Substitutions in a nanobody against a PaaI family thioesterase

The nanobody covered a patch of beta strands and neighboring loops on its target, a PaaI family thioesterase from Eubacteriales. This surface mixes charged side chains with aromatic and aliphatic ones. All structures and outcomes here were computed, and no affinity was measured.

Target sequence: MNQTEFVEELKSVTESAAKQPERFNDRLGIYYLDCNIEEKWIELGFDVGEWSKNPSGDVHGGVICSLFDTATGMGAVALTQKNVTTTDISVSFLKPFSGTQYVFHIDYNNVGRRMVRAIGKAYDRQSGKLCATSMSSFMIVGERSMAMRV

Starting nanobody, the initial running best: QVQLQESGGGLVQPGGSLRLSCAASGRTFSSSTMGWFRQAPGKGREFVASINWNGGVADYTDSVKGRFTISRDNAKNTMYLQMNNLKPEDTATYYCARRPRITAESDGELKYHWGQGTQVTVSS

Predicted structure:
């Protein structure tokens, strides 16, 4: 897979996530920002609505964990071209998510035969504040069907 | 260090157009995400538009979508903002910005490199 194909895959997967109206991914507002296949990183943006907020008006910690899981999983599938499942995710919350737009930068620091390991960073897009980090692992659980590649 | 110099600001009537330019010095322009921010009187600096390192993806704040177009010419180390159908609420000082590259080793706030700013005034 080259850089152009990687870009198109990530755009496609984020656009497809928006088409399932009663599912969690429709609520995330996830969109493609950038990627680099040689360096093995992606950047996704998301715009969260009021539904995501805790009583203090900040994005709920559980939603933030789900955003890391979803974003990291999308990149893991794109990099491996295989089905993956999350085995672990750890999120450190550093600052409140009080803004409206965020950049998730995900580095894939190990892409093995059976496992993918990643580090995530979430930034407030307006201020540049680092608001959260993640560490996660995904198990490679199957091949993508060749019939589905048309 | 990177130096960024904006130009192209001015006074224009509502509905008019301006094109801003940002000339960059230094050798990191072609590898950097670039953007435009603006600051109106009494307000904080706010995001307007960004363009990734190869010019393939542009992103905009909602209030300028369809009216503003960001572009870059890596051979000339220059970024542009075409502003059409300008409105009084677009009045601000516009700043060119270079976003630091995020790496696995990044551990703090993104510290943008800023130009000096160029004034855009939309008034009848």
């Amino acid at each position: 897979m080259n850089q152009t194909e990687f870009v198109e895959e990530l755009k496609s997967v984020t656009e497809s996530a928006a088409k399932q109206p009663e599912r969690f991914n429709d609520r995330l507002g996830i969109y493609y920002l950038d990627c680099n296949i040689e360096e093995k990183w992606i950047e996704l943006g998301f715009d969260v609505g009021e539904w995501s907020k805790n009583p203090s008006g900040d994005v709920h910690g559980g939603v933030i964990c789900s955003l890391f899981d979803t974003a990291t999983g999308m990149g893991a599938v794109a990099l491996t071209q295989k089905n993956v499942t999350t085995t672990d995710i750890s999120v450190s919350f550093l600052k409140p998510f009080s803004g409206t737009q965020y950049v998730f930068h995900i580095d894939y620091n190990n892409v093995g035969r059976r496992m993918v390991r990643a580090i995530g960073k979430a930034y407030d897009r307006q201020s540049g504040k680092l608001c959260a980090t993640s560490m996660s692992s995904f198990m490679i659980v199957g091949e993508r069907s060749m019939a589905m590649r048309v | 260090q990177v130096q960024l110099q904006e130009s192209g600001g001015g006074l224009v009537q509502p509905g008019g157009s301006l094109r801003l330019s940002c000339a960059a010095s230094g050798r990191t322009f072609s590898s950097s995400t670039m953007g435009w921010f603006r600051q109106a009187p009494g307000k904080g600096r706010e995001f307007v538009a960004s363009i990734n390192w190869n010019g393939g993806v542009a992103d905009y704040t909602d209030s300028v979508k369809g009216r503003f177009t960001i572009s870059r010419d890596n051979a000339k180390n220059t970024m542009y903002l075409q502003m059409n159908n300008l409105k009084p609420e677009d009045t601000a000082t516009y700043y060119c910005a270079r976003r630091p590259r995020i790496t696995a080793e990044s551990d703090g706030e993104l510290k943008y490199h800023w130009g000096q700013g160029t004034q855009v005034t939309v008034s009848s």

Positions are numbered sequentially along each chain, without an antibody numbering scheme. Substitutions always refer to the binder.

The first candidate combined S to R at position 50 in CDR2 with R to T at 99 and T to R at 103 in CDR3. S50 had hydrogen-bonded to target R125, R99 had formed a salt bridge with target E43, and the T103 backbone had hydrogen-bonded to target K121. Compared with the running best, these produced much looser predicted binding. No reliable pose emerged. Losing the salt bridge or placing arginine near R125 may have contributed.

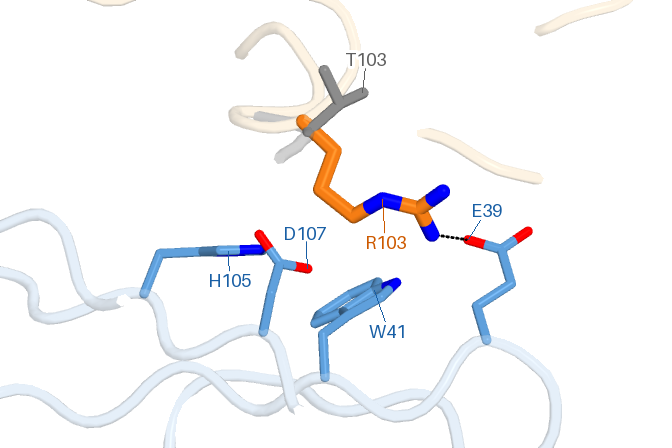
T to R at position 103 near target E39, W41, H105 and D107, with the old side chain gray, the new one orange and target residues blue. Only one of the repeated predictions is pictured each time, with dashes for its possible hydrogen bonds; the text follows the consensus of the predictions, so the two can differ.

Next came L to P at position 110 in CDR3. The leucine had rested against target Y123 and G128, with a hydrogen bond between its backbone and that of G128. Once this substitution was made, the modelled interaction was severely undermined, leaving no dependable pose. Proline lacks a backbone NH and restricts the chain, which could have disrupted that pairing.

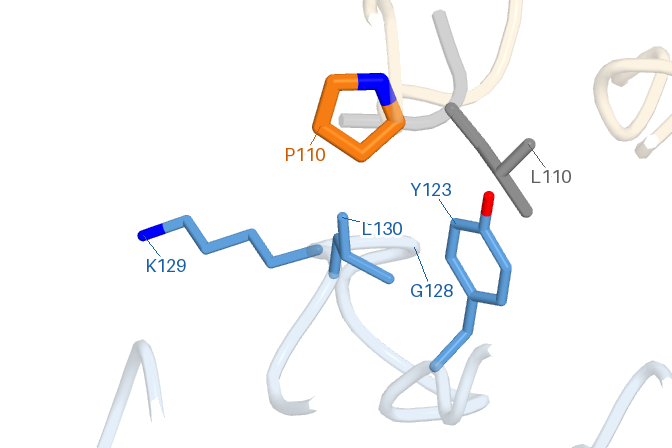
L to P at position 110, with target Y123, G128, K129 and L130.

Another candidate carried D to E at position 59 in CDR2, and I to M at 102 and Y to L at 112 in CDR3. D59 had contacted target L33 and formed a salt bridge with R125, I102 had packed against target H105 and Y123, and Y112 had hydrogen-bonded to the target's R125 backbone. The predicted outcome was a large loss of binding, with the placement uncertain. Leucine cannot replace tyrosine's hydroxyl, though any of the substitutions could have been responsible.

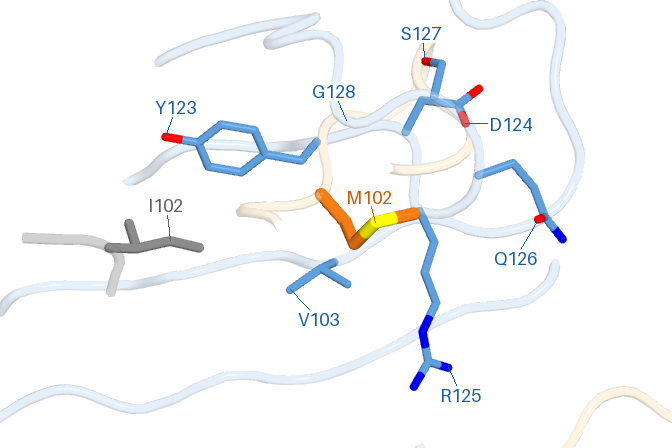
I to M at position 102, overlaid on the earlier pose near target V103, Y123 and R125.

G to Y at position 56 in CDR2 was tried with R to N at 101 and S to E at 106 in CDR3. G56 had grazed target K11, R101 had formed a salt bridge with target E39, and S106 had met target K121 through packing and a backbone hydrogen bond. Relative to the running best, the set seemed to strongly disfavor complex formation in the model. No trustworthy pose resulted; removing the charge facing E39 was one plausible cause.

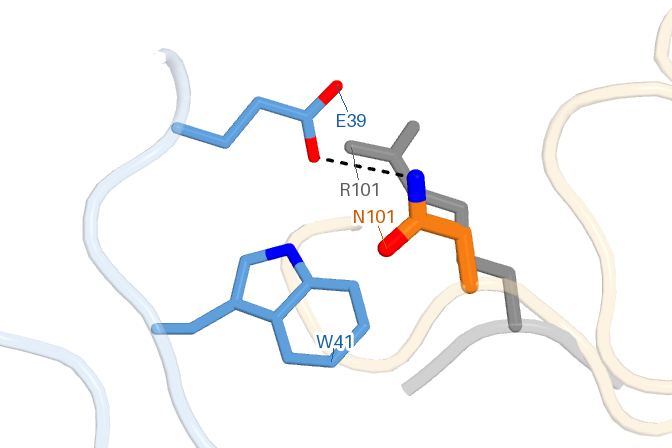
R to N at position 101, with target E39 and W41.

I to P at position 102 altered the residue lying against target H105 and Y123. In silico, it was expected to lower affinity sharply, and the binder could not be placed reliably. Proline may have constrained this particular CDR3 loop unfavorably, but the contacts did not establish a cause.

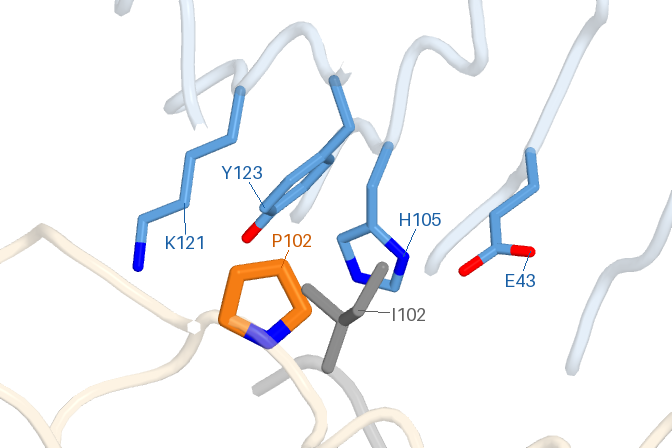
I to P at position 102, with target E43, H105, K121 and Y123.

T to S at position 103 removed a methyl group from a residue whose backbone bonded to target K121. Against the running best, it produced far looser predicted binding and no settled pose. Serine can make the same backbone bond, so the contacts did not explain this result.

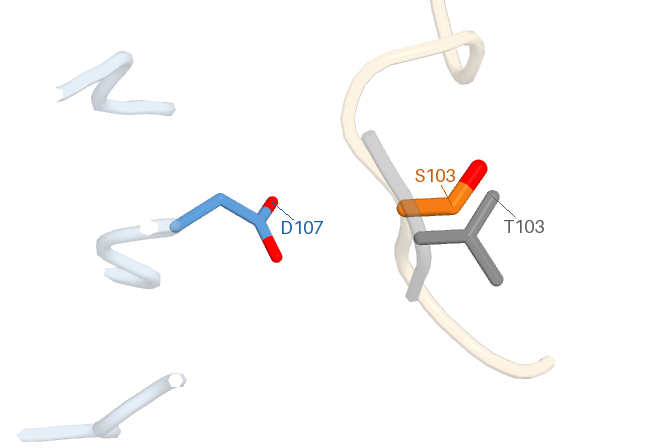
T to S at position 103, with target D107.

D to R at position 59 reversed a charge that had paired with target R125, beside target L33. With this substitution made, the computed interaction was greatly weakened and the pose uncertain. Repulsion from R125 was plausible, although the earlier candidate with glutamate here, among other substitutions, had also fared badly.

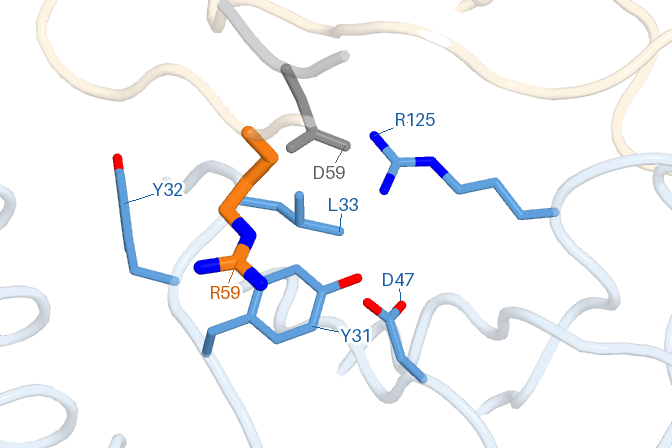
D to R at position 59, with target Y31, Y32, L33, D47 and R125.

The next candidate joined R to N at position 99, T to Y at 103 and Y to E at 112. The old residues had bonded to target E43, K121 and the R125 backbone, respectively. The outcome was a steep loss of predicted binding, without a credible pose. Several polar anchors were disturbed at once, so none could be singled out.

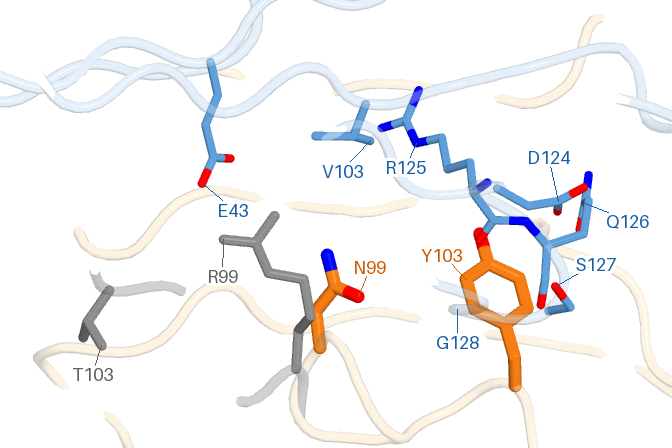
T to Y at position 103 and R to N at 99, overlaid on the earlier pose near target E43, V103 and R125.

R to G at position 99 removed only the side chain paired with target E43. Relative to the running best, it appeared to disfavor the modelled complex heavily, and no reliable pose was found. Like threonine and asparagine before it, glycine lacks positive charge, suggesting that the salt bridge mattered.

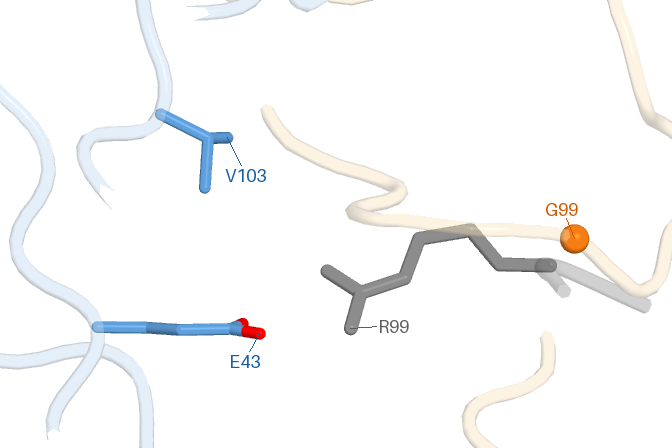
R to G at position 99, overlaid on the earlier pose with target E43 and V103.

S to N at position 32 in CDR1 came with S to G at 50 and G to V at 55 in CDR2. Of the old residues, only S50 had a steady contact, its hydrogen bond to target R125. In silico, the combination was expected to raise affinity, and it became the running best. N32 brushed target D34, G50 only skimmed R125, and V55 packed against V7 in a target helix. The added hydrophobic contact may have helped, though no substitution was tested alone.

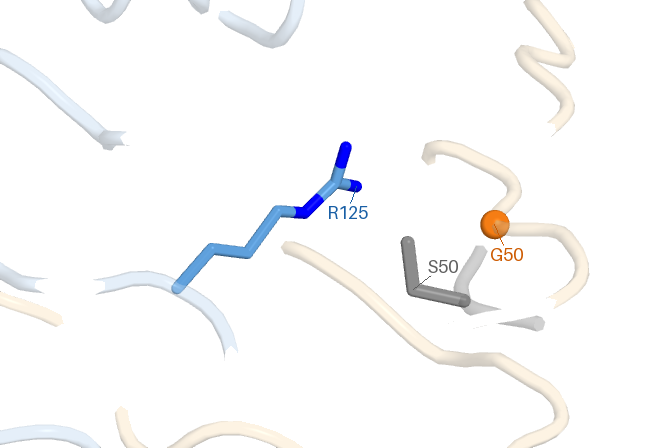
S to G at position 50, with target R125.

On this background came D to K at position 59, L to M at 110 and Y to L at 112. D59 now lay against target Y31 while still pairing with R125, L110 contacted target Y123 and G128, and Y112 bonded to the target's R125 backbone. The candidate produced much looser predicted binding than the running best, with no dependable pose. Charge reversal at 59 was again a suspect, though not the only one.

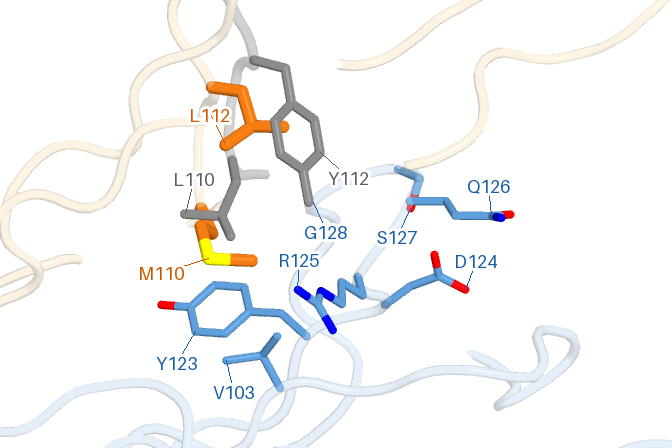
L to M at position 110 and Y to L at 112, with target residues including Y123, R125 and G128.

N to Y at position 52 in CDR2 was combined with E to Y at 109 and Y to Q at 112 in CDR3. N52 had hydrogen-bonded to target D34 and the target's L33 backbone, E109 had touched target G128 and K129, and Y112 had bonded to the R125 backbone. Once these were made, the predicted interaction was badly undermined and the placement unclear. A bulky ring at 52 may have been unable to reproduce the small amide's bonds.

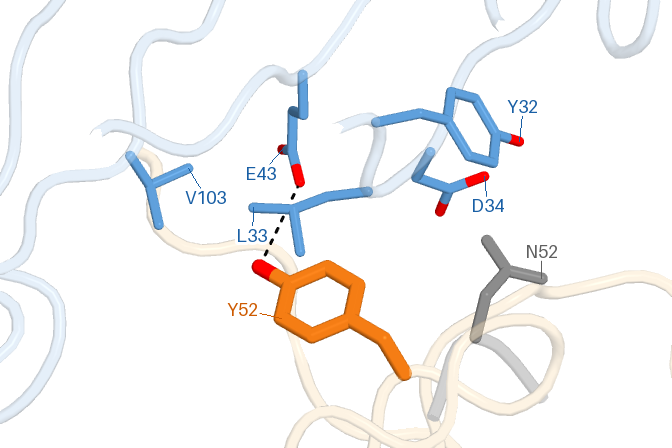
N to Y at position 52, with target Y32, L33, D34, E43 and V103.

T to L at position 33 changed a CDR1 residue with no steady target contact. The outcome was a predicted gain in binding, and this candidate became the running best. The new leucine packed against the target's own L33, while binder E109 lost its contact with target K129. Burying two hydrophobic side chains together probably outweighed that loss.

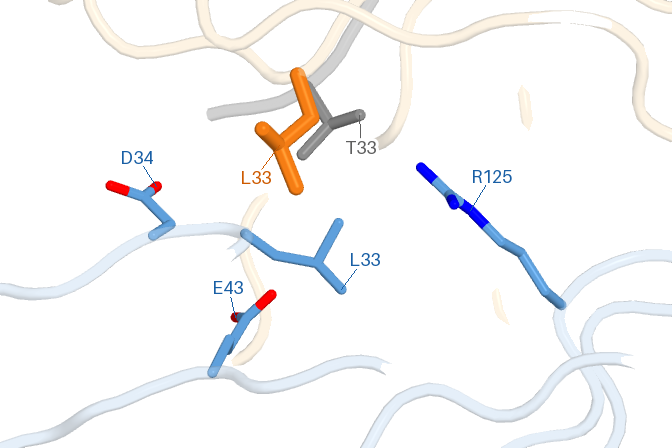
T to L at binder position 33, with target L33, D34, E43 and R125.

Within CDR3, I to Q at position 102 accompanied S to W at 106 and G to I at 108. I102 had packed against target H105 and Y123, the S106 backbone had bonded to target K121, and G108 had grazed target Y123 and L130. Relative to the running best, these seemed to strongly disfavor the computed complex, which had no reliable pose. A polar residue against the rings, or extra bulk in the loop, could have been responsible.

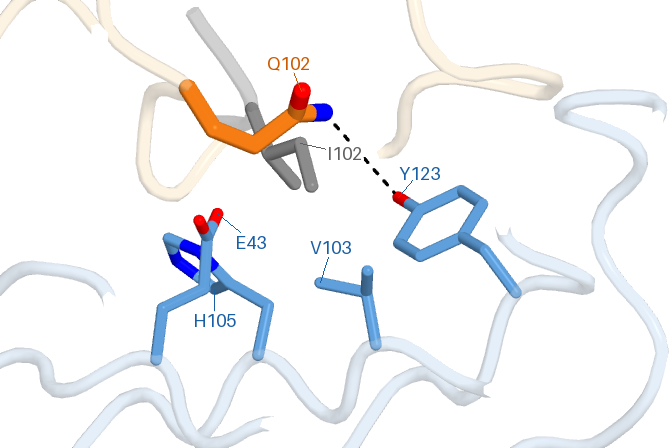
I to Q at position 102, with target E43, V103, H105 and Y123.

Another CDR3 candidate combined P to D at position 100, I to P at 102 and S to D at 106. P100 had made no steady contact, I102 had rested on target H105 and Y123, and the S106 backbone had bonded to target K121. In silico, this set was expected to raise affinity, and it became the running best.

D100 made no steady contact either, P102 kept the packing, and D106 only brushed K121. Binder S31 and N32 gained hydrogen bonds to target D34. Meanwhile, binder A104 and Y112 lost their bonds to target K121 and R125, respectively, and binder F47 lost contact with target Q101. Proline at 102 had fared badly alone, so its effect apparently depended on context. Removing the nearby proline at 100 may have let the loop accommodate it, but earlier substitutions could also have mattered.

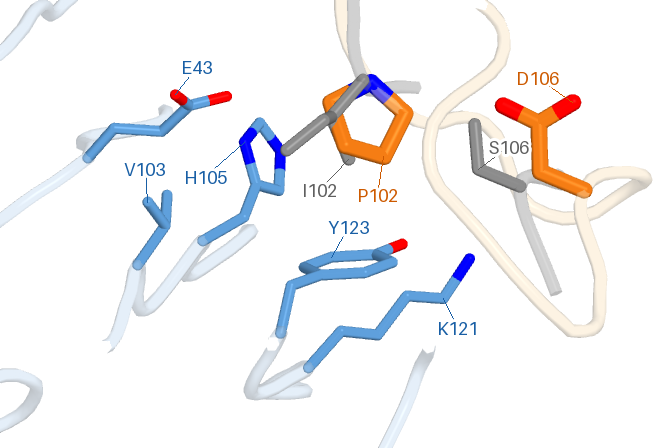
I to P at position 102 and S to D at 106, with target E43, V103, H105, K121 and Y123.

That candidate was the overall best, with a confidently modelled interface and far better predicted binding than the start. It carried N32, L33, G50, V55, D100, P102 and D106.

Final sequence: QVQLQESGGGLVQPGGSLRLSCAASGRTFSSNLMGWFRQAPGKGREFVAGINWNVGVADYTDSVKGRFTISRDNAKNTMYLQMNNLKPEDTATYYCARRDRPTAEDDGELKYHWGQGTQVTVSS

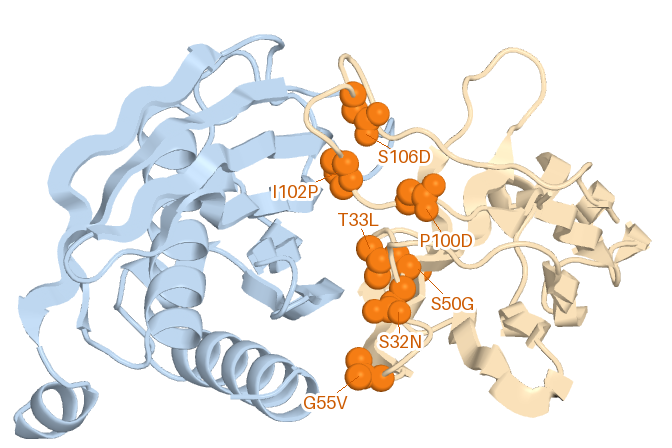
The final complex, with the target pale blue, the binder pale orange and side chains differing from the start as orange spheres.

For this target, the predictions favor complementary charges: binder R99 facing target E43, binder R101 facing target E39 and D107, and binder D59 facing target R125. They favor small polar residues at binder positions 31, 32 and 52 around target D34. Nonpolar side chains suit the remaining anchors, with binder L33 on target L33, V55 on target V7, position 102 on target H105 and Y123, and L110 on target Y123 and G128. The models argue against removing the charge at 99, reversing it at 59, replacing T103 even with serine, or putting proline at 110. They support proline at 102 only alongside the other substitutions of the final design.